Scientist: The target is the HTH-type transcriptional regulator YusO: MGENFVCDADILEKSGALFRRVWQEYQEYLTPEGSQVSPHQMYLLKLLERESTLTPSEIAGQFGITLGAATGFIDRVYKLGLITRTRSEEDRRLVLIQLTPEGVSQLRAFEQQQKQKHRDIINKIGLPEIIAMNQSLEKFLKVLEELGGRE

The starting minibinder is: MKKISKELRKAIKAIFKILRELQKKGKSPFSKEEIDHMYFQMLFDVDSDDPAGQAIGTMLLARLFAYLLS

Folding the sequences together gives this model.
Amino acid sequence: MGENFVCDADILEKSGALFRRVWQEYQEYLTPEGSQVSPHQMYLLKLLERESTLTPSEIAGQFGITLGAATGFIDRVYKLGLITRTRSEEDRRLVLIQLTPEGVSQLRAFEQQQKQKHRDIINKIGLPEIIAMNQSLEKFLKVLEELGGRE
Amino acid sequence: MKKISKELRKAIKAIFKILRELQKKGKSPFSKEEIDHMYFQMLFDVDSDDPAGQAIGTMLLARLFAYLLS
Repeated sequence: MGENFVCDADILEKSGALFRRVWQEYQEYLTPEGSQVSPHQMYLLKLLERESTLTPSEIAGQFGITLGAATGFIDRVYKLGLITRTRSEEDRRLVLIQLTPEGVSQLRAFEQQQKQKHRDIINKIGLPEIIAMNQSLEKFLKVLEELGGRE
Repeated sequence: MKKISKELRKAIKAIFKILRELQKKGKSPFSKEEIDHMYFQMLFDVDSDDPAGQAIGTMLLARLFAYLLS
């Protein structure tokens, strides 16, 4: 292997180590003070806001998990008072999942904190760096689309 | 025009499928719990109406892709 291969390997190893450190610090920084709700619970609430109603099967599909895992997850969020579970009038075998007013309130609080913290990060990073990162990300997206055979 | 968040969600799902397979084989530095937290946080960020969250989520996705190529 030539010098380019060795140099590329070192760069990618450093990038991986930086990613782990960045992710750990990012997750800790974004953790809401006093929050008992995890990111995947908040993503469920976000999805319900967008779709209004989902079934456990739809949630399982969106999350890429089994129906059994989705059912347990939904039960935990239900016990927090953030969603409702009702039976469909059209098909009583179906359970319909919807946000409660408290669920909406918690999602809004989470979004507001995320928004503020994201903006603090962006302000400290600076606009020129964000522009350069966007150009790199556009290239990565195109490569992923080609590898996946997507249009 | 394609929606950016839809394409980014597809990319995130593909990348995390790889991470989960590596974790199952004991070849991932991330635990199952860490992978799940990363997955949902990235989905939340890229599905955000806030441009700052989308930008950060997308940057982290690109770095994760670079990591997987190493």

Colleague: All the structures and binding outcomes here are computed predictions, and none is backed by an experiment.

Scientist: The first step is D47E. Asp47, on the binder's second helix, lies against target Tyr43, hydrogen-bonds to it and forms a salt bridge with target Arg50. What happens?

Colleague: Predicted binding is about the same, so the start remains the working design. Glu47 keeps those interactions, probably because it offers the same carboxylate, though the binder's third helix loses contacts with target Phe140 and Leu144.

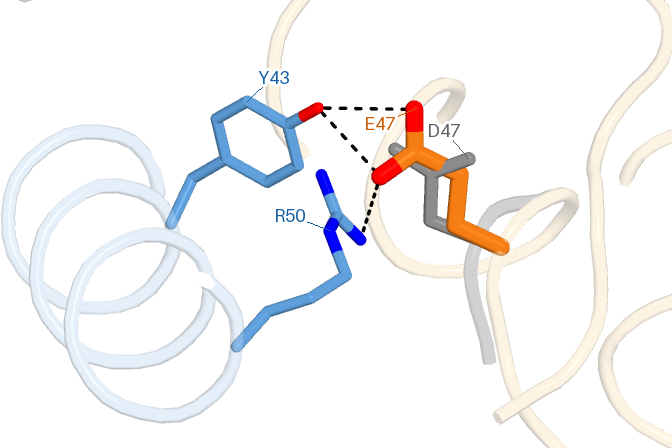
D47E beside target Tyr43 and Arg50, with the old side chain gray, the new one orange and target residues blue. Here and below, any dashes link polar atoms that lie close in one sampled model; a bond that most other predictions lack is treated as absent in the text.

Scientist: What about K13R? Lys13, on the binder's first helix, only grazes target Gln62.

Colleague: It comes out level in the prediction and is dropped. Arg13 rests on target Gln62 and hydrogen-bonds to its backbone, perhaps gaining little over bonding to water.

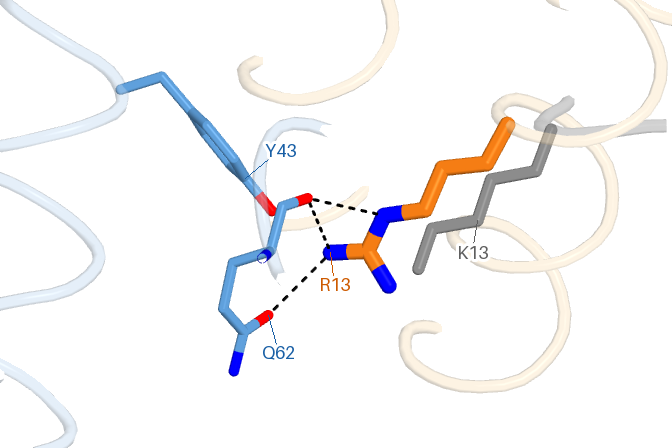
K13R with target Tyr43 and Gln62.

Scientist: Next come L22M, D47E and I56V together. Binder Leu22 has no lasting target contact, Asp47 holds target Tyr43 and Arg50, and Ile56, on the third helix, sits among target Tyr26, His118, Ile121 and Ile122.

Colleague: Predicted binding hardly moves, and the working design stays. Met22 also lacks a steady partner, and Glu47 keeps both of its own. The shorter Val56 gives up target Ile121 but seems to cover enough of that patch.

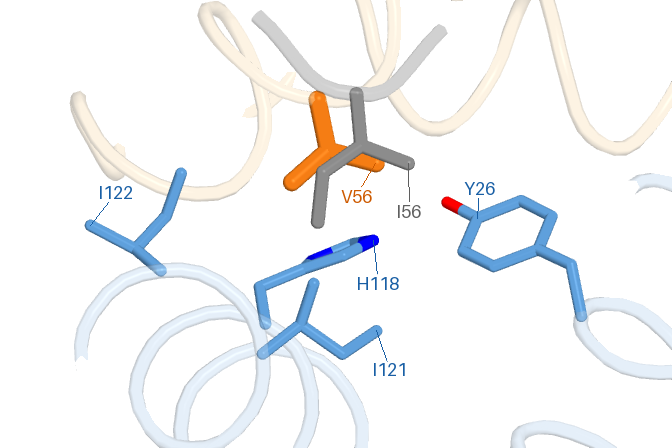
I56V among target Tyr26, His118, Ile121 and Ile122.

Scientist: And F44K? Binder Phe44, on the second helix, is surrounded by target Met42, Tyr43, Lys46, Leu107, Phe110 and Glu111.

Colleague: That variant is a poorer predicted binder and is discarded. It cannot be placed on the target with confidence, so its contacts are unknown. A largely hydrophobic pocket probably suits an aromatic ring better than a charge that must shed water to enter.

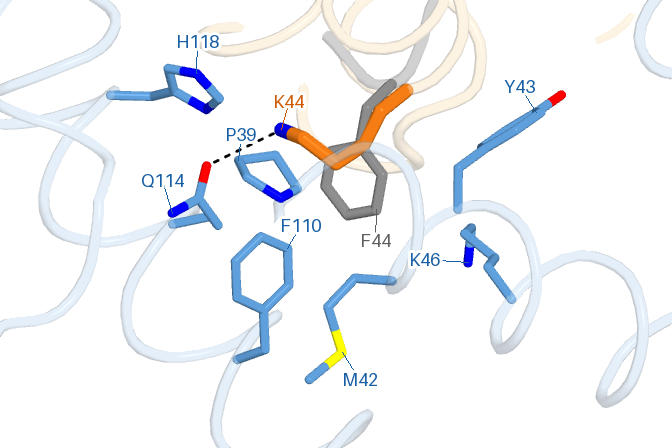
F44K with target Pro39, Met42, Tyr43, Lys46, Phe110, Gln114 and His118.

Scientist: L69Y is near the binder's C-terminus, where Leu69 makes no consistent contact with the target.

Colleague: The prediction is essentially unchanged, and leucine stays. Tyr69 finds no steady partner either. Elsewhere, binder Asp47 loses its hydrogen bond to target Tyr43, at no evident cost.

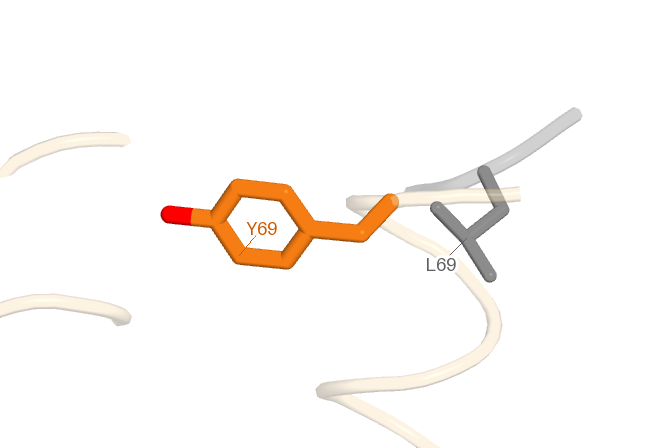
L69Y, with no target residue near enough to draw.

Scientist: How about D47E, G53T and T58D? Binder Asp47 pairs with target Tyr43 and Arg50, while on the third helix Gly53 just brushes target His118 and Thr58 skims target Leu137.

Colleague: The set ties with the working design and is left behind. Glu47 keeps the hydrogen bond and salt bridge, Thr53 leans on target His118, and Asp58 has no stable contact. Binder Glu34 gains a hydrogen bond to target Gln24, but packing against target Leu107 and Phe140 is lost, so gains and losses may cancel.

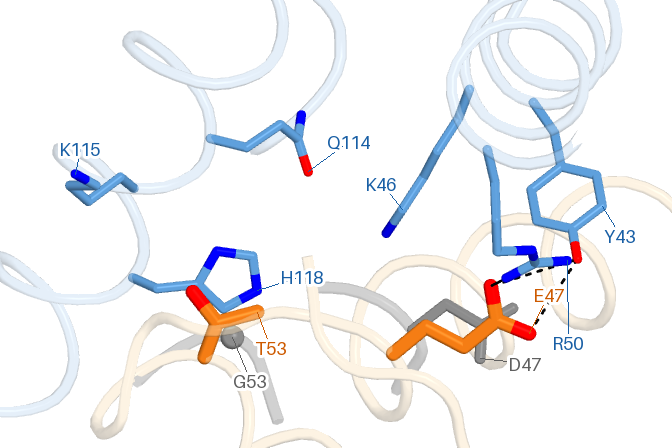
D47E and G53T with target Tyr43, Lys46, Arg50, Gln114, Lys115 and His118.

Scientist: What does I56L do, given that binder Ile56 touches target Tyr26, His118, Ile121 and Ile122?

Colleague: It makes no real difference to predicted binding and is not kept. Leu56 loses target Tyr26 and retains the others, which suggests some freedom in the shape of this aliphatic side chain.

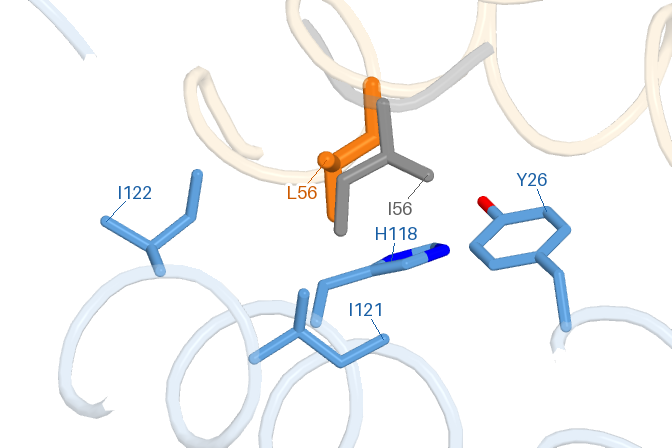
I56L among target Tyr26, His118, Ile121 and Ile122.

Scientist: Then T58N, where binder Thr58 has only a glancing contact with target Leu137?

Colleague: The variant is an equivalent predicted binder, so threonine remains. Asn58 makes no lasting contact, and there is probably little to lose here.

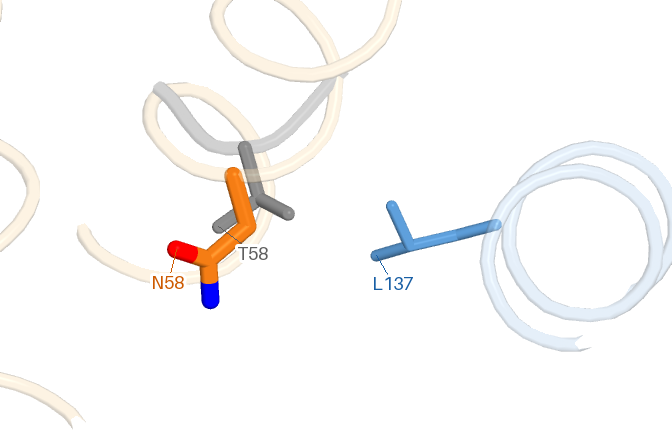
T58N near target Leu137.

Scientist: The next step combines G53E, T58E and L60Y on the third helix. Gly53 and Thr58 scarcely reach target His118 and Leu137, respectively, while Leu60 nestles against target Phe19, Trp23 and Tyr26.

Colleague: It comes out far behind in the prediction and is rejected, with no reliable arrangement of the complex. Tyrosine may be too bulky and polar for that aromatic cluster, or the glutamates may bring charge too near the interface. The three effects cannot be separated.

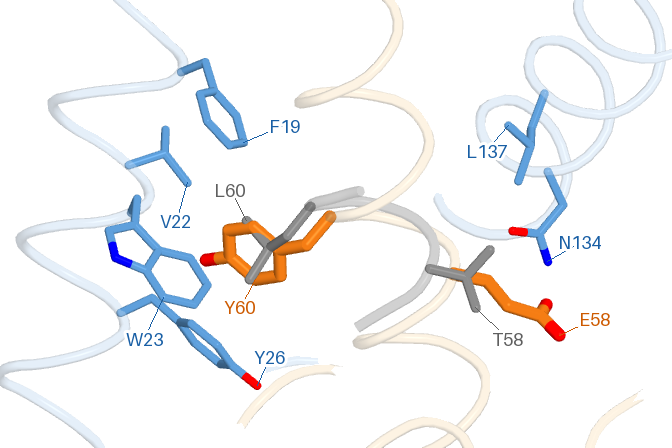
L60Y and T58E with target Phe19, Val22, Trp23, Tyr26, Asn134 and Leu137.

Scientist: What of K2Y, P29L and D47P? Binder Lys2 has no regular partner, Pro29 sits in a loop against target Arg20, and Asp47 engages target Tyr43 and Arg50.

Colleague: Together they are predicted to impair binding, and none is kept. The binder's placement becomes uncertain. Proline at 47 removes the carboxylate and could distort the helix, although the other changes may share the blame.

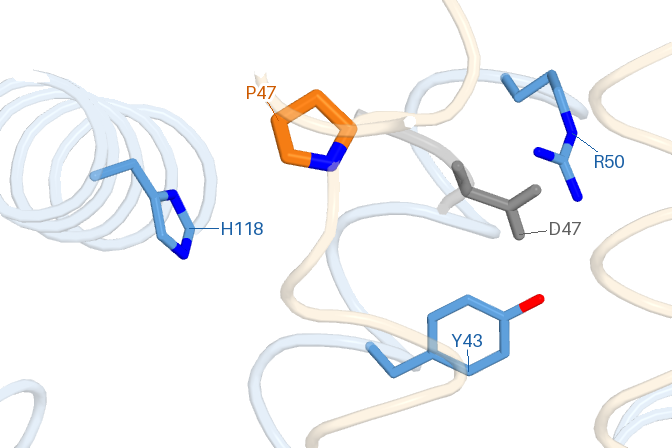
D47P laid onto the earlier design's pose, with target Tyr43, Arg50 and His118.

Scientist: And M42L? The binder's Met42, on its second helix, rests on target Trp23.

Colleague: Predicted binding holds steady, as does the working design. Leu42 meets the same ring, so either hydrophobic side chain appears to serve.

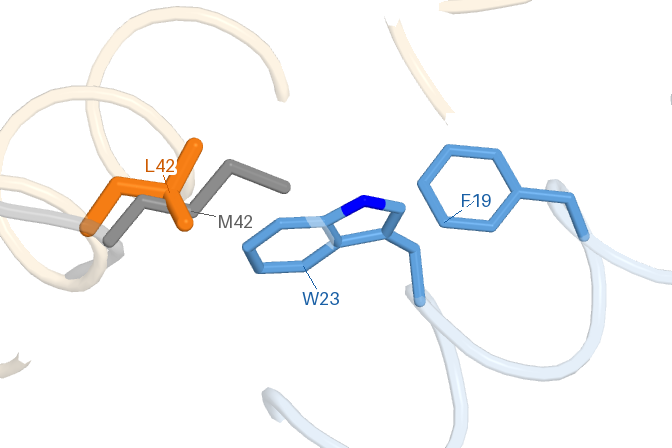
M42L beside target Phe19 and Trp23.

Scientist: S70V alters the binder's C-terminal serine, which touches target Leu12.

Colleague: It comes out neither ahead nor behind and is set aside. Val70 still touches target Leu12, and a chain end may be too mobile for extra hydrophobicity to matter.

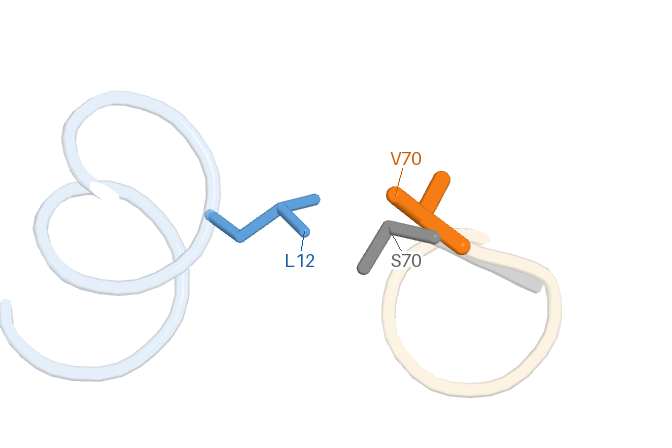
S70V near target Leu12, with the old binder laid onto the new pose.

Scientist: How does H37S fare? Binder His37, on the second helix, lightly brushes target Trp23, Gln27 and His40.

Colleague: The prediction is much the same, and histidine stays. Ser37 hydrogen-bonds to target Gln27, which may make up for the ring's faint contacts.

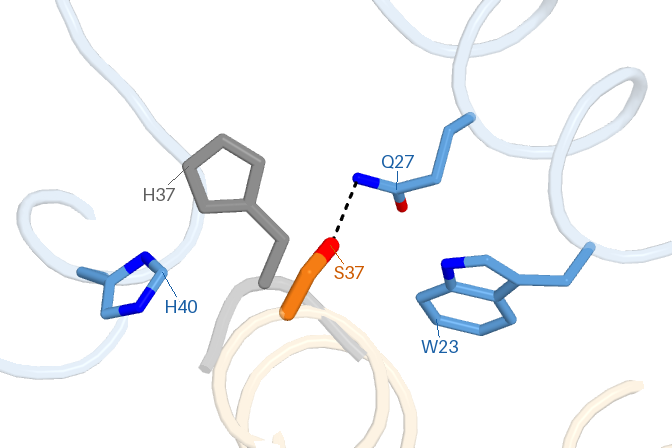
H37S with target Trp23, Gln27 and His40.

Scientist: Now E34K, A62M and Y67F. On the binder's second helix, Glu34 hardly reaches target Gln24. On the third, Ala62 meets target Leu137 and Phe140, and Tyr67 lies over target Gly16.

Colleague: This is a poorer predicted binder and goes no further. Without a trustworthy model of the complex, contacts cannot explain why. The charge reversal, crowding by methionine or the missing hydroxyl could each contribute.

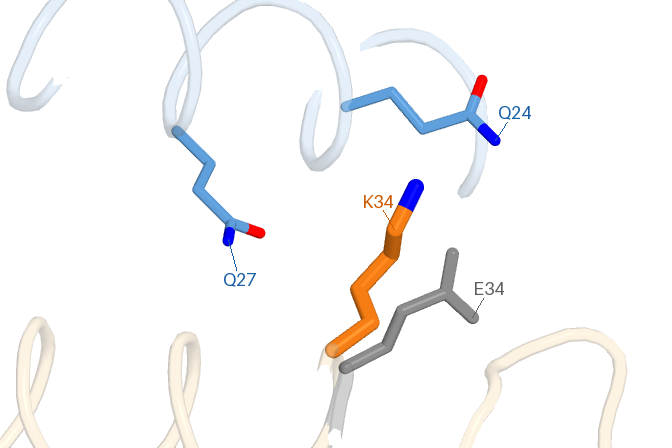
E34K near target Gln24 and Gln27.

Scientist: What about Q41I, M42L and G53T? Binder Gln41 contacts target Trp23 and Leu30 and hydrogen-bonds to target Gln114. Binder Met42 touches target Trp23, and Gly53 grazes target His118.

Colleague: They leave predicted binding about where it is and are not adopted. Ile41 lies against target Trp23 and Gln27, giving up Leu30 and the hydrogen bond. Leu42 keeps target Trp23, while Thr53 presses on target His118 and hydrogen-bonds to it, possibly compensating.

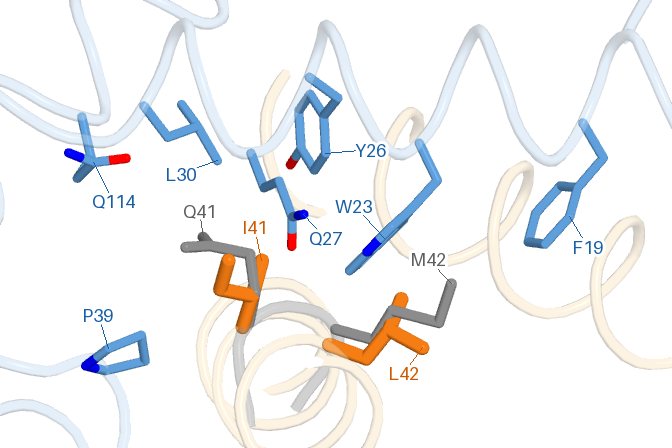
Q41I and M42L with target Phe19, Trp23, Tyr26, Gln27, Leu30, Pro39 and Gln114.

Scientist: Next is R63M. Arg63, on the binder's third helix, lies against target Phe19.

Colleague: This is predicted to improve binding greatly, and the variant becomes the working design. Met63 reaches target Leu18 and Val22 as well as Phe19. A flexible, uncharged chain probably settles into this hydrophobic patch where arginine's charge is costly to bury. Nearby contacts shift too: target Trp23 gains binder His37 and loses binder Met42 and Leu60, while binder Ala62 leaves target Phe140.

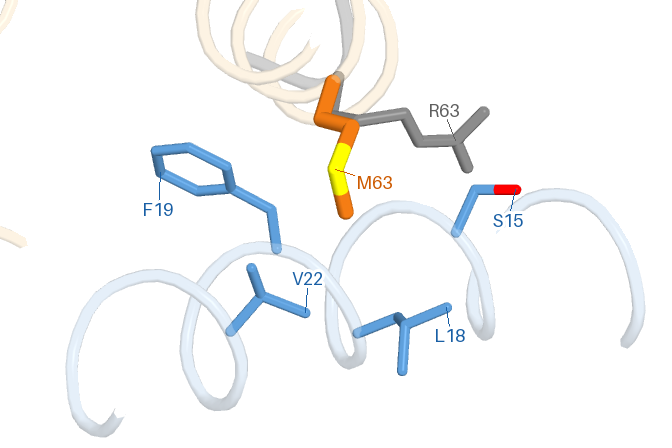
R63M with target Ser15, Leu18, Phe19 and Val22.

Scientist: What does H37S do on this working design, where binder His37 sits against target Trp23, Gln27 and Pro39?

Colleague: Here it comes out behind in the prediction, so His37 is retained. Ser37 again hydrogen-bonds to target Gln27, and binder Leu60 regains target Trp23, but the ring's packing is gone. The same change is neutral when histidine only brushes the target, so its cost seems to depend on how closely that ring is seated.

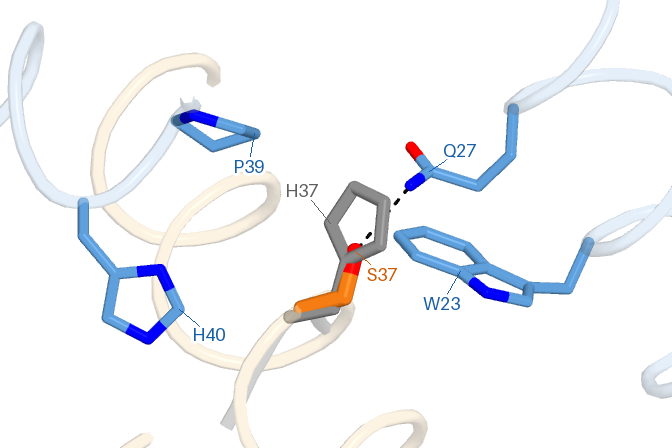
H37S with target Trp23, Gln27, Pro39 and His40.

Scientist: Then P29D, D47E and I56V? Binder Pro29 makes a backbone hydrogen bond to target Arg20. Asp47 bonds to target Tyr43 and Arg50 and touches target Lys46, and Ile56 meets target Tyr26, His118, Ile121 and Ile122.

Colleague: The result is a better predicted binder, and all three enter the working design. Asp29 rests against target Arg20, Glu47 keeps target Tyr43 and Arg50 but not Lys46, and Val56 releases target Ile121. Binder Lys13 gains a hydrogen bond to the backbone of target Gly61, binder Met42 returns to target Trp23, and Met63 adds target Ser15. An acid near target Arg20 may help, and small shifts may improve the overall fit, but no change is tested alone on this background, so none can take the credit.

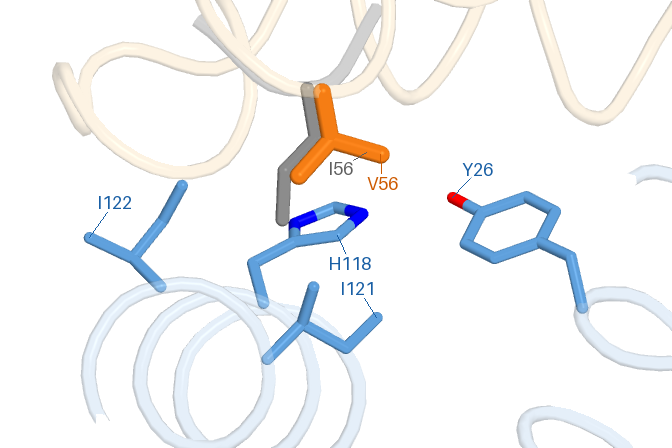
I56V with target Tyr26, His118, Ile121 and Ile122.

Scientist: And I4E? Ile4, early in the binder's first helix, has no persistent contact with the target.

Colleague: Predicted binding is practically unaffected, and isoleucine stays. Glu4 has no steady partner either, presumably because the position lies outside the interface.

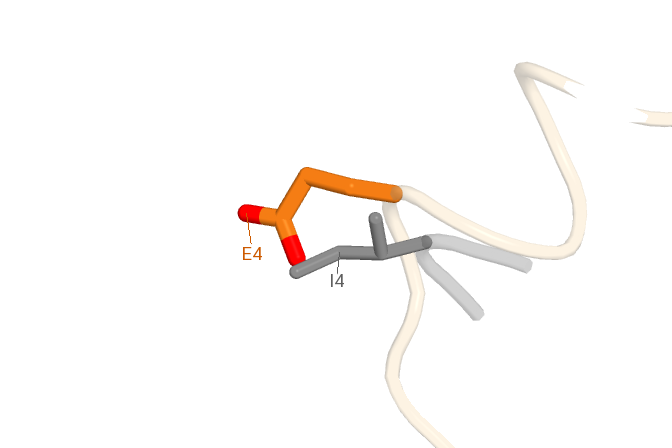
I4E, with no target residue close enough to show.

Scientist: Which design is best overall?

Colleague: The working design carrying P29D, D47E, I56V and R63M is a far better predicted binder than the start, with a confidently modelled interface. Its sequence is: MKKISKELRKAIKAIFKILRELQKKGKSDFSKEEIDHMYFQMLFDVESDDPAGQAVGTMLLAMLFAYLLS

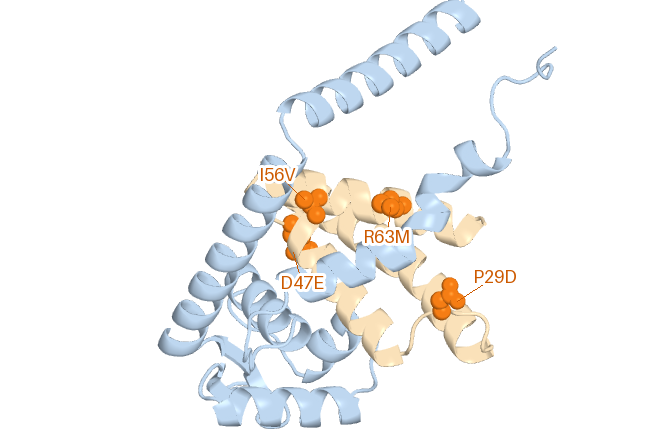
The final complex, with the target pale blue, the binder pale orange and the side chains that differ from the start as orange spheres.

Scientist: So what does this target want from a binder?

Colleague: The predictions favor hydrophobic cover for the target helix bearing Leu18, Phe19, Val22, Trp23 and Tyr26. Methionine at binder position 63 is the clearest gain, with binder Phe30, Met38, Leu60 and Leu64 lining the same surface. They also favor an aromatic ring at 44, in the pocket by target Tyr43 and Phe110, and histidine at 37 once Met63 is present. Binder position 42 accepts methionine or leucine, and 56 accepts isoleucine, leucine or valine. Either acid at 47 pairs with target Tyr43 and Arg50. Binder Phe40, Asp45 and Asp50 add packing, hydrogen bonds and a salt bridge, respectively, though no step tests them.

The predictions argue against a positive charge at 44 or 63, and against shrinking a well-seated His37 to serine. Proline at 47, tyrosine at 60 and methionine at 62 deserve caution, but each falls behind only alongside other changes. Changes away from the interface, or an extra hydrogen bond alone, do little for predicted binding.